Engineer: The target is a putative centrin, from a family of calcium-binding proteins. Its sequence is: MSARKPAARTSARRQGRPRVELTEDQRLEIKEAFDIFDSDKSGSIDKHELRVAMRAMGFDVSKNEILEIMENKDPDNTGSINFQAFQEVVGDKMAQRDPIEEIRKAFALFDDDHTGKISIKNLRRVARELGEAMTDDELQAMIDEFDTDKDGYISEAEFIAIMDPTQSV

Our starting design is a 72-residue minibinder: GLERLREAVRAIKTYRQLRRVMRLYRRMYMRALRSGELEDPEIQREFDEIFADLERIFKYFSLFQKVIELVS

Predicted complex (target, then binder):
Amino acid sequence: MSARKPAARTSARRQGRPRVELTEDQRLEIKEAFDIFDSDKSGSIDKHELRVAMRAMGFDVSKNEILEIMENKDPDNTGSINFQAFQEVVGDKMAQRDPIEEIRKAFALFDDDHTGKISIKNLRRVARELGEAMTDDELQAMIDEFDTDKDGYISEAEFIAIMDPTQSV
Amino acid sequence: GLERLREAVRAIKTYRQLRRVMRLYRRMYMRALRSGELEDPEIQREFDEIFADLERIFKYFSLFQKVIELVS
Repeated sequence: MSARKPAARTSARRQGRPRVELTEDQRLEIKEAFDIFDSDKSGSIDKHELRVAMRAMGFDVSKNEILEIMENKDPDNTGSINFQAFQEVVGDKMAQRDPIEEIRKAFALFDDDHTGKISIKNLRRVARELGEAMTDDELQAMIDEFDTDKDGYISEAEFIAIMDPTQSV
Repeated sequence: GLERLREAVRAIKTYRQLRRVMRLYRRMYMRALRSGELEDPEIQREFDEIFADLERIFKYFSLFQKVIELVS
């Protein structure tokens, strides 16, 4: 599927524009990732660390993309970027994603019998397909932990609320 | 302290909260390591107990997160 209409991507977001405001949780996540690699507290991370940090945050960046980032954010060719530059790069990547749509796709993979809910049968099937060693007691505990209306299932609304990275506490 | 961390672990209801508490755990553990507090076996045991609770909770979220990553 190559021909997604550009209009879904053209308006107030995309490359080079200031990101609309990052949430506090997004800022904290970005800072934690940076601080893991800025172990000497220099305030900067190198090209290798940048690639690893971005992959740790779930962004699959190519070598060419890393080189483009370094050319843009390291104009003095020091071999590193500071926290502000890292935050800008990651913030742009976050703005390009629709996390709710991804969560809905994941819900649909669990709900293969189209009941509108995740059952223990759905969890068991997916765990098996992914090679996860989960007992029926553990699968039932998952349901019990997240099933707020106590109907024995996880609804799509519950699943979104549980997994939404942008939802505040 | 560690009592506030235990309370935070018990209050986890979302994946974002889990990640936040895991970050807090790591910071407190690193502080205790640098200060030499972990040489006290009681302190080490308390951290181990909290970590075990975090691992249990993480396992529940891990299945969900793996599926989200597959469709990303």

Where does it sit?

Analyst: Every structure and binding effect here is computed, not measured. The binder's third helix lies in a hydrophobic groove lined by target Phe110, Met142, Phe146 and Met163, while the start of its second helix meets the target's C-terminal tail.

Engineer: Call the best design so far the parent. Binder Thr14, in a loop, touches target Ile162, and Arg19 on the second helix has no steady partner. Is binding preserved, improved or reduced following T14W and R19K?

Analyst: Predicted binding is preserved, and the parent stays. Trp14 also reaches target Ala161, Gln167 and Val169, while Lys19 remains free. Touching more of the tail brings no evident gain.

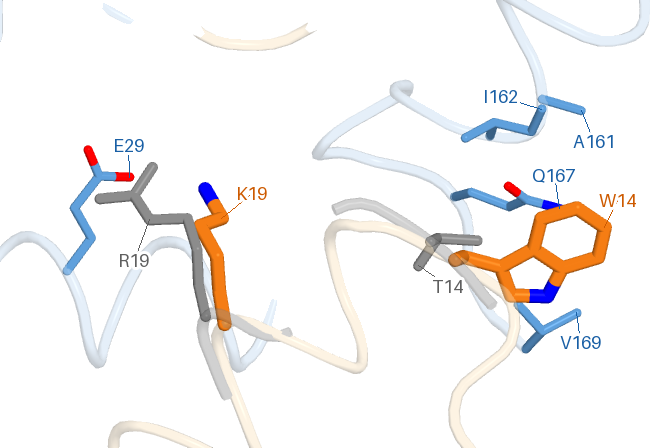
T14W and R19K near target Glu29, Ile162, Gln167 and Val169, with old side chains gray, new ones orange and target residues blue. These views use one predicted model apiece and draw its polar contacts as dashes; only those that persist from model to model count as bonds in the text.

Engineer: Neither Phe51 nor Ile57 on the binder's third helix holds a steady contact. Do F51Y and I57L make a better or a worse binder?

Analyst: A better one, by prediction, and both carry forward. Leu57 now rests against target Glu145, while Tyr51 has no partner. Leucine's different branching may suit that spot, though the replacements are not separated.

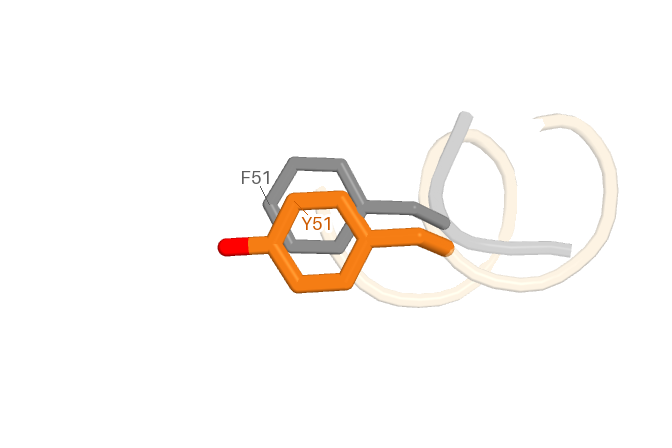
F51Y, with no target residue close enough to draw.

Engineer: Binder Lys13, in the loop, only grazes target Glu145, Phe146 and Ile162. Is binding lower or higher after K13E?

Analyst: Neither; it is modelled as essentially the same, so Lys13 stays. Glu13 just brushes Ile162, and is probably too peripheral for its charge to matter.

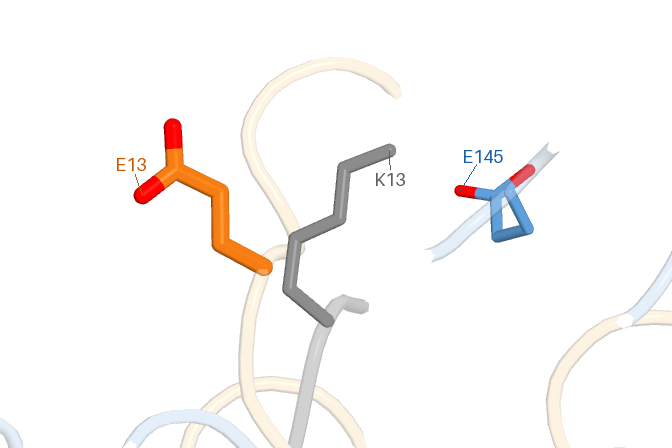
K13E beside target Glu145.

Engineer: Binder Tyr15 shares a backbone hydrogen bond with target Ile162 and touches Met163. Binder Lys59 contacts target Ala133, Met134 and Glu138, and Val67 sits against target Ala106, Leu109 and Phe110. Do Y15W, K59N and V67F improve complementarity?

Analyst: No, predicted binding worsens greatly, and no reliable pose emerges. Phenylalanine may overcrowd valine's niche, and asparagine cannot keep the salt bridge to Glu138, but any of the three could be responsible.

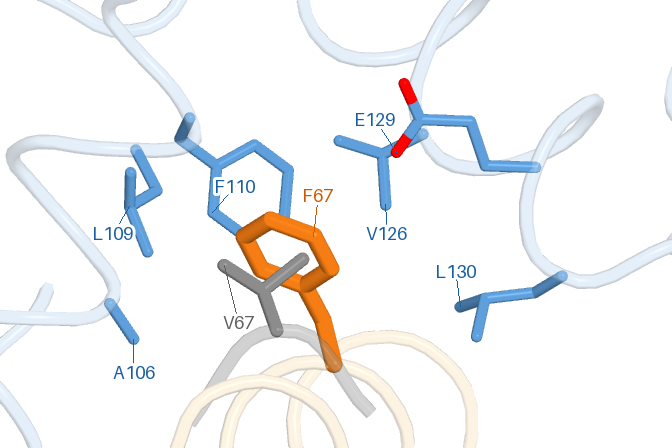
V67F among target Ala106, Leu109, Phe110, Val126 and Leu130.

Engineer: Binder Arg16 pairs with target Asp25 and bonds to the Gln167 backbone. Leu57 touches target Glu145, and Ile68 meets target Ile103, Ala106 and Met163. Do R16L, L57G and I68V undermine what the parent does well?

Analyst: Yes, severely in the prediction, which cannot place the binder with confidence. Plausible costs are the lost charge, a helix loosened by glycine and a smaller side chain in the groove.

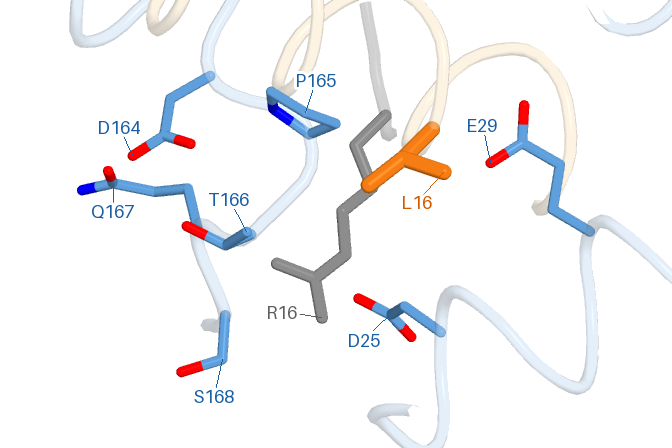
R16L, laid onto the parent's pose, near target Asp25, Glu29 and Gln167.

Engineer: Binder Phe64 nestles among target Phe110, Leu123, Met142, Phe146, Phe159, Ile162 and Met163. Does F64W preserve, improve or reduce binding?

Analyst: It reduces predicted binding. Trp64 reaches target Ile118 and Ile154 but gives up Ile162, and binder Val71 loses target Glu102. The larger ring seems to enter the pocket at some cost to how the helix sits.

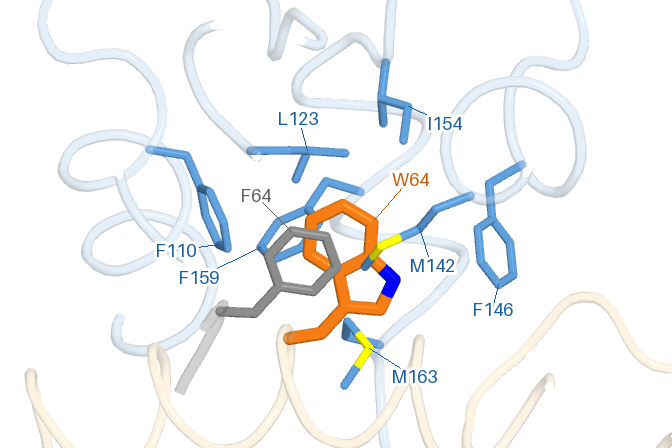
F64W among target Phe110, Met142, Phe146, Ile154 and Phe159.

Engineer: Binder Arg4, on the first helix, and Asp53, on the third, lack steady contacts, while Arg16 holds target Asp25 and Gln167. Is the binder better or worse with R4E, R16K and D53E?

Analyst: Better, as computed, and this variant becomes the parent. Lys16 keeps both partners, touches target Val169 and bonds to the Pro165 backbone. That may secure the tail, although the glutamates, which contact nothing steadily, could help through charge balance or helix stability.

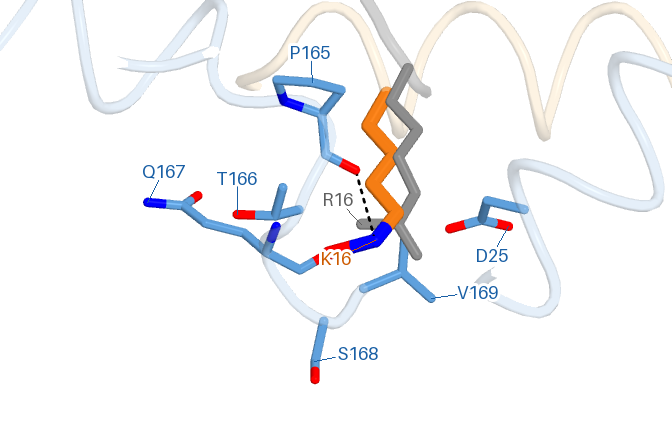
R16K with target Asp25, Pro165, Gln167 and Val169.

Engineer: Binder Arg23, on the second helix, forms salt bridges with target Asp25 and Glu32. Tyr51 is free, and Leu57 touches target Glu145. Is binding lower or higher after R23E, Y51F and L57P?

Analyst: Lower, in the prediction. None of the new residues holds the target, and binder Arg19 loses a salt bridge to target Glu29. The acidic patch probably repels Glu23, and proline may distort the third helix.

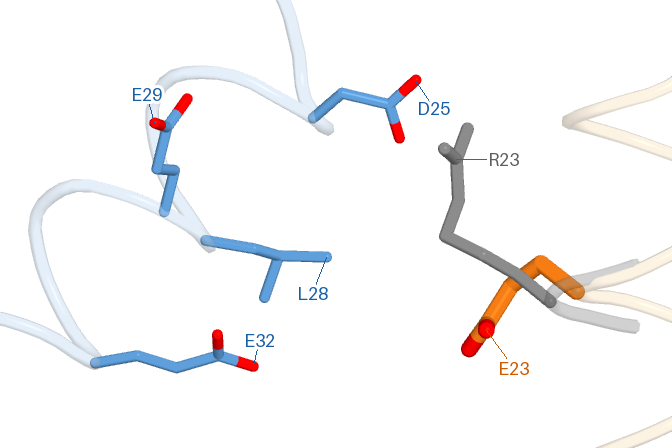
R23E near target Asp25, Leu28, Glu29 and Glu32.

Engineer: Binder Tyr60 lies across target Ala141, Met142, Glu145 and Phe146. Lys16 holds target Asp25 and the tail, and Tyr51 is free. Do K16R, Y51F and Y60N improve the fit?

Analyst: No, modelled binding is far worse. Asn60 retains only Phe146, Arg16 moves its salt bridge to target Glu29, and Phe51 has no partner. Losing the broad aromatic face at position 60 is the likeliest cause, though it is not isolated.

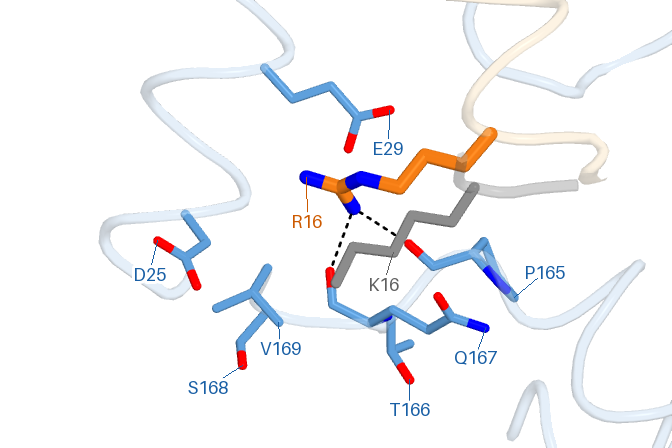
K16R near target Asp25, Glu29, Pro165 and Gln167.

Engineer: Binder Lys59 bonds to the backbone of target Ala133, touches Met134 and pairs with Glu138. Binder Met30, on the second helix, and Tyr51 are unengaged. Do M30R, Y51F and K59R undermine the parent?

Analyst: No, the variant is predicted to keep pace, and the parent stays. Arg59 keeps the hydrogen bond and salt bridge but not Met134, so either positive side chain appears to serve. Arg30 and Phe51 find no partner, while binder Glu69 gains target Gly58.

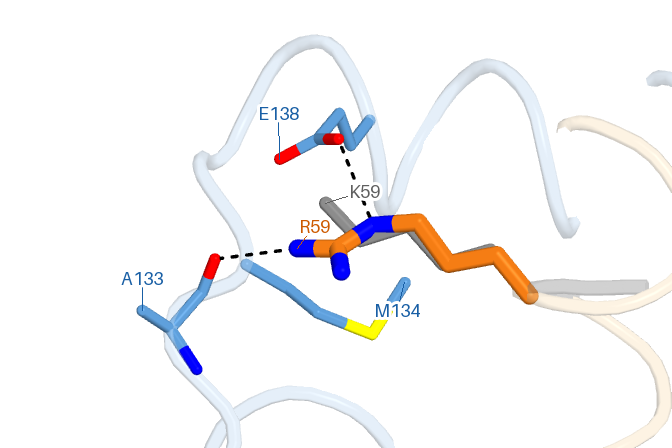
K59R with target Ala133, Met134 and Glu138.

Engineer: Binder Ile12, in the loop, has no steady contact. Arg23 pairs with target Asp25 and Glu32, and Phe61 leans on target Phe146 and Met163. Is binding preserved, improved or reduced following I12K, R23Y and F61K?

Analyst: Greatly reduced, by prediction, with no trustworthy pose to inspect. Tyrosine cannot form those salt bridges, and lysine at position 61 would bring a charge to a greasy surface. Either or both may explain it.

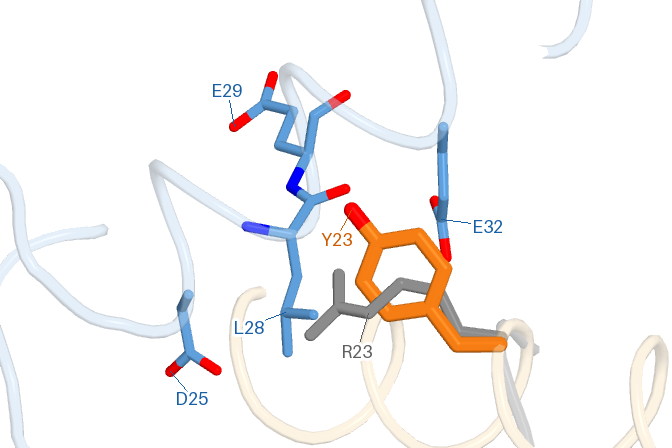
R23Y, laid onto the parent's pose, near target Asp25, Glu29 and Glu32.

Engineer: Binder Val67 touches target Ala106, Leu109 and Phe110, and Lys16 holds target Asp25 and the tail. Do K16R and V67A give a better or a worse binder?

Analyst: A worse one, as modelled. Ala67 reaches only Phe110, suggesting an underfilled niche. Arg16 keeps target Asp25 and Gln167 but loses Pro165 and Val169, so it may share the blame.

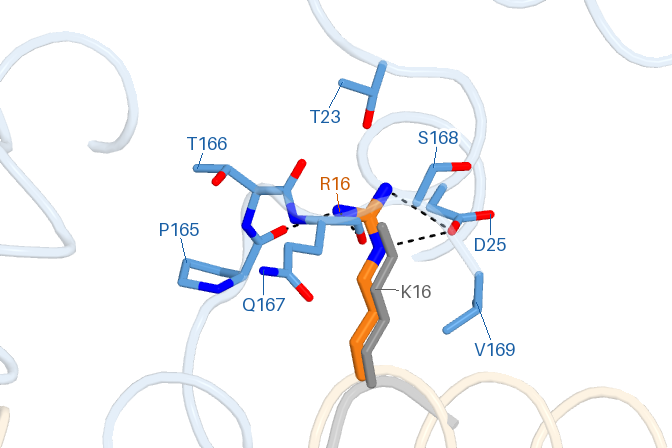
K16R beside target Asp25, Pro165, Gln167 and Val169.

Engineer: Binder Phe64 fills its hydrophobic pocket, Lys66 forms a salt bridge with target Glu132, and Tyr51 is free. Is binding lower or higher after Y51T, F64V and K66H?

Analyst: Predicted binding is much lower. Val64 touches only target Phe159 and Met163. His66 meets target Leu130 and trades the salt bridge for a hydrogen bond, while Thr51 is unengaged. Neighbouring contacts shift too, with binder Ile68 losing target Ile103 and Ala106. A partly emptied pocket is probably the main cost.

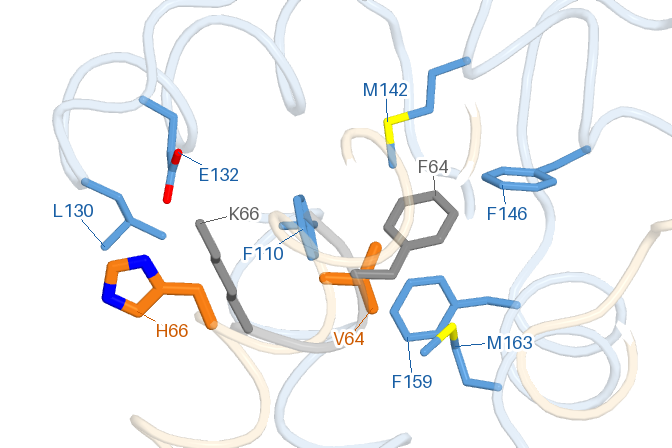
F64V and K66H with target Phe110, Leu130, Glu132, Phe159 and Met163.

Engineer: Binder Arg26, on the second helix, has no lasting contact. Does R26Y improve complementarity?

Analyst: Yes, computed binding improves, and this single replacement joins the parent. Tyr26 settles against target Phe37 and Val52, a nonpolar patch that likely suits a ring better than a charge. Binder Tyr15 gains target Gly58 and Arg19 gains target Met57, although binder Arg20 and Phe64 shed some contacts.

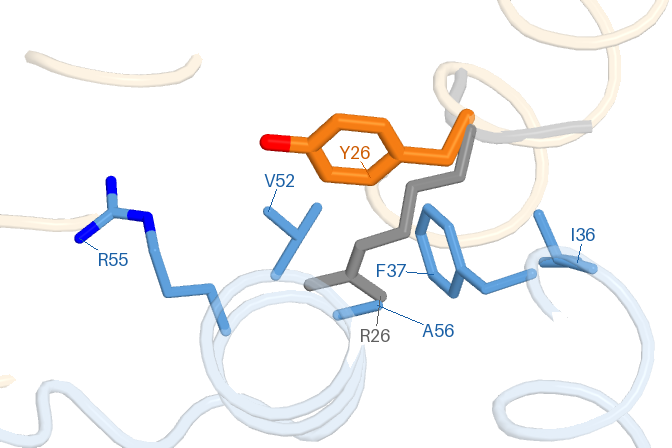
R26Y, with the old binder laid onto the new pose, near target Ile36, Phe37 and Val52.

Engineer: Binder Arg23 now pairs with target Glu29 and Glu32 and touches Ala33, Ile36 and Ala56. Tyr26 covers target Phe37 and Val52. Do R23E and Y26H undermine that arrangement?

Analyst: Yes, they are predicted to weaken binding. Neither new residue keeps a steady contact, binder Arg19 loses target Glu29, and Tyr15 loses target Gly58. Charge repulsion may be pushing the second helix away, though this variant cannot separate the replacements.

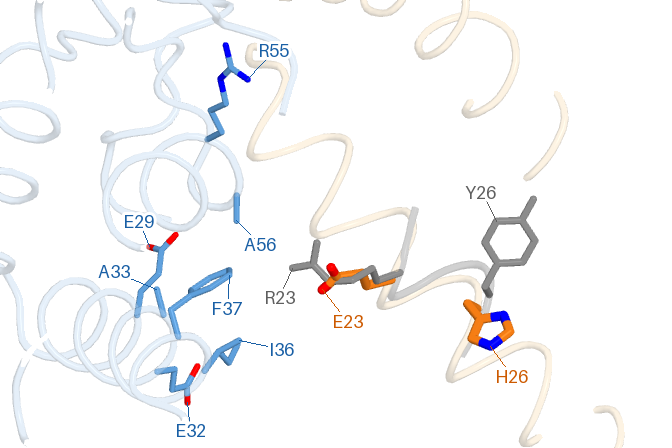
R23E and Y26H near target Glu29, Glu32, Ile36 and Phe37.

Engineer: Binder Lys13 skims target Phe146 and Ile162, and Tyr26 rests on target Phe37 and Val52. Is binding preserved, improved or reduced following K13R and Y26H?

Analyst: Preserved, in the prediction, so the parent stays. Arg13 remains marginal, and His26 keeps both of tyrosine's partners. Histidine thus seems adequate here, which points to R23E as the main liability in the previous variant.

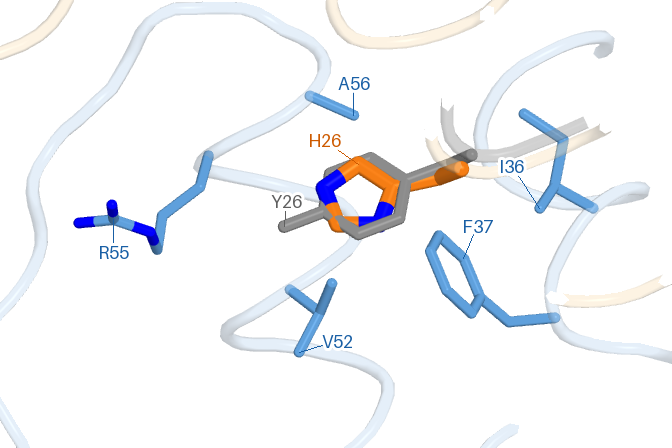
Y26H beside target Ile36, Phe37 and Val52.

Engineer: Which design ranks best overall?

Analyst: The one carrying R4E, R16K, R26Y, F51Y, D53E and I57L, predicted to bind far better than the start: GLEELREAVRAIKTYKQLRRVMRLYYRMYMRALRSGELEDPEIQREFDEIYAELERLFKYFSLFQKVIELVS

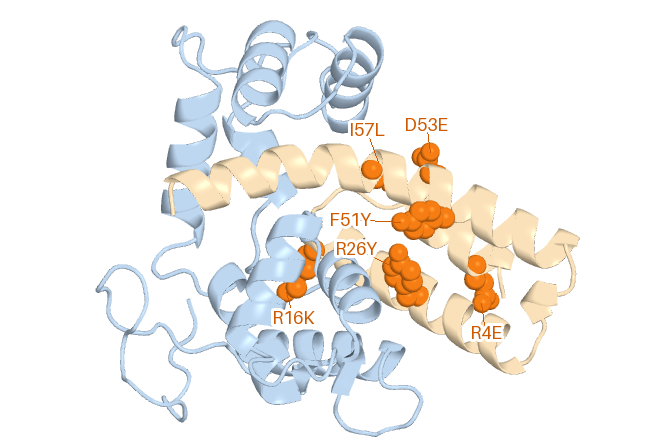
The final complex, with the target pale blue, the binder pale orange and side chains that differ from the start as orange spheres.

Engineer: What does this target want from a binder?

Analyst: The predictions favor a hydrophobic face on the third helix, with aromatic Tyr60, Phe61 and Phe64 beside aliphatic Leu63, Val67 and Ile68, and Leu57 at the edge. Size matters: phenylalanine beats tryptophan at 64, and variants that shrink 60, 64 or 67, or enlarge 67, fare worse, though always alongside other replacements. At the rim, they favor positive side chains at binder positions 59 and 66, facing target Glu138 and Glu132.

On the second helix, they favor Lys16 by the target's tail, Arg23 against target Glu29 and Glu32, and a ring at 26 over target Phe37 and Val52. Binder loop positions 13 and 14 appear tolerant. The results argue against an acid at 23, a charge on the hydrophobic face, and glycine or proline within the third helix.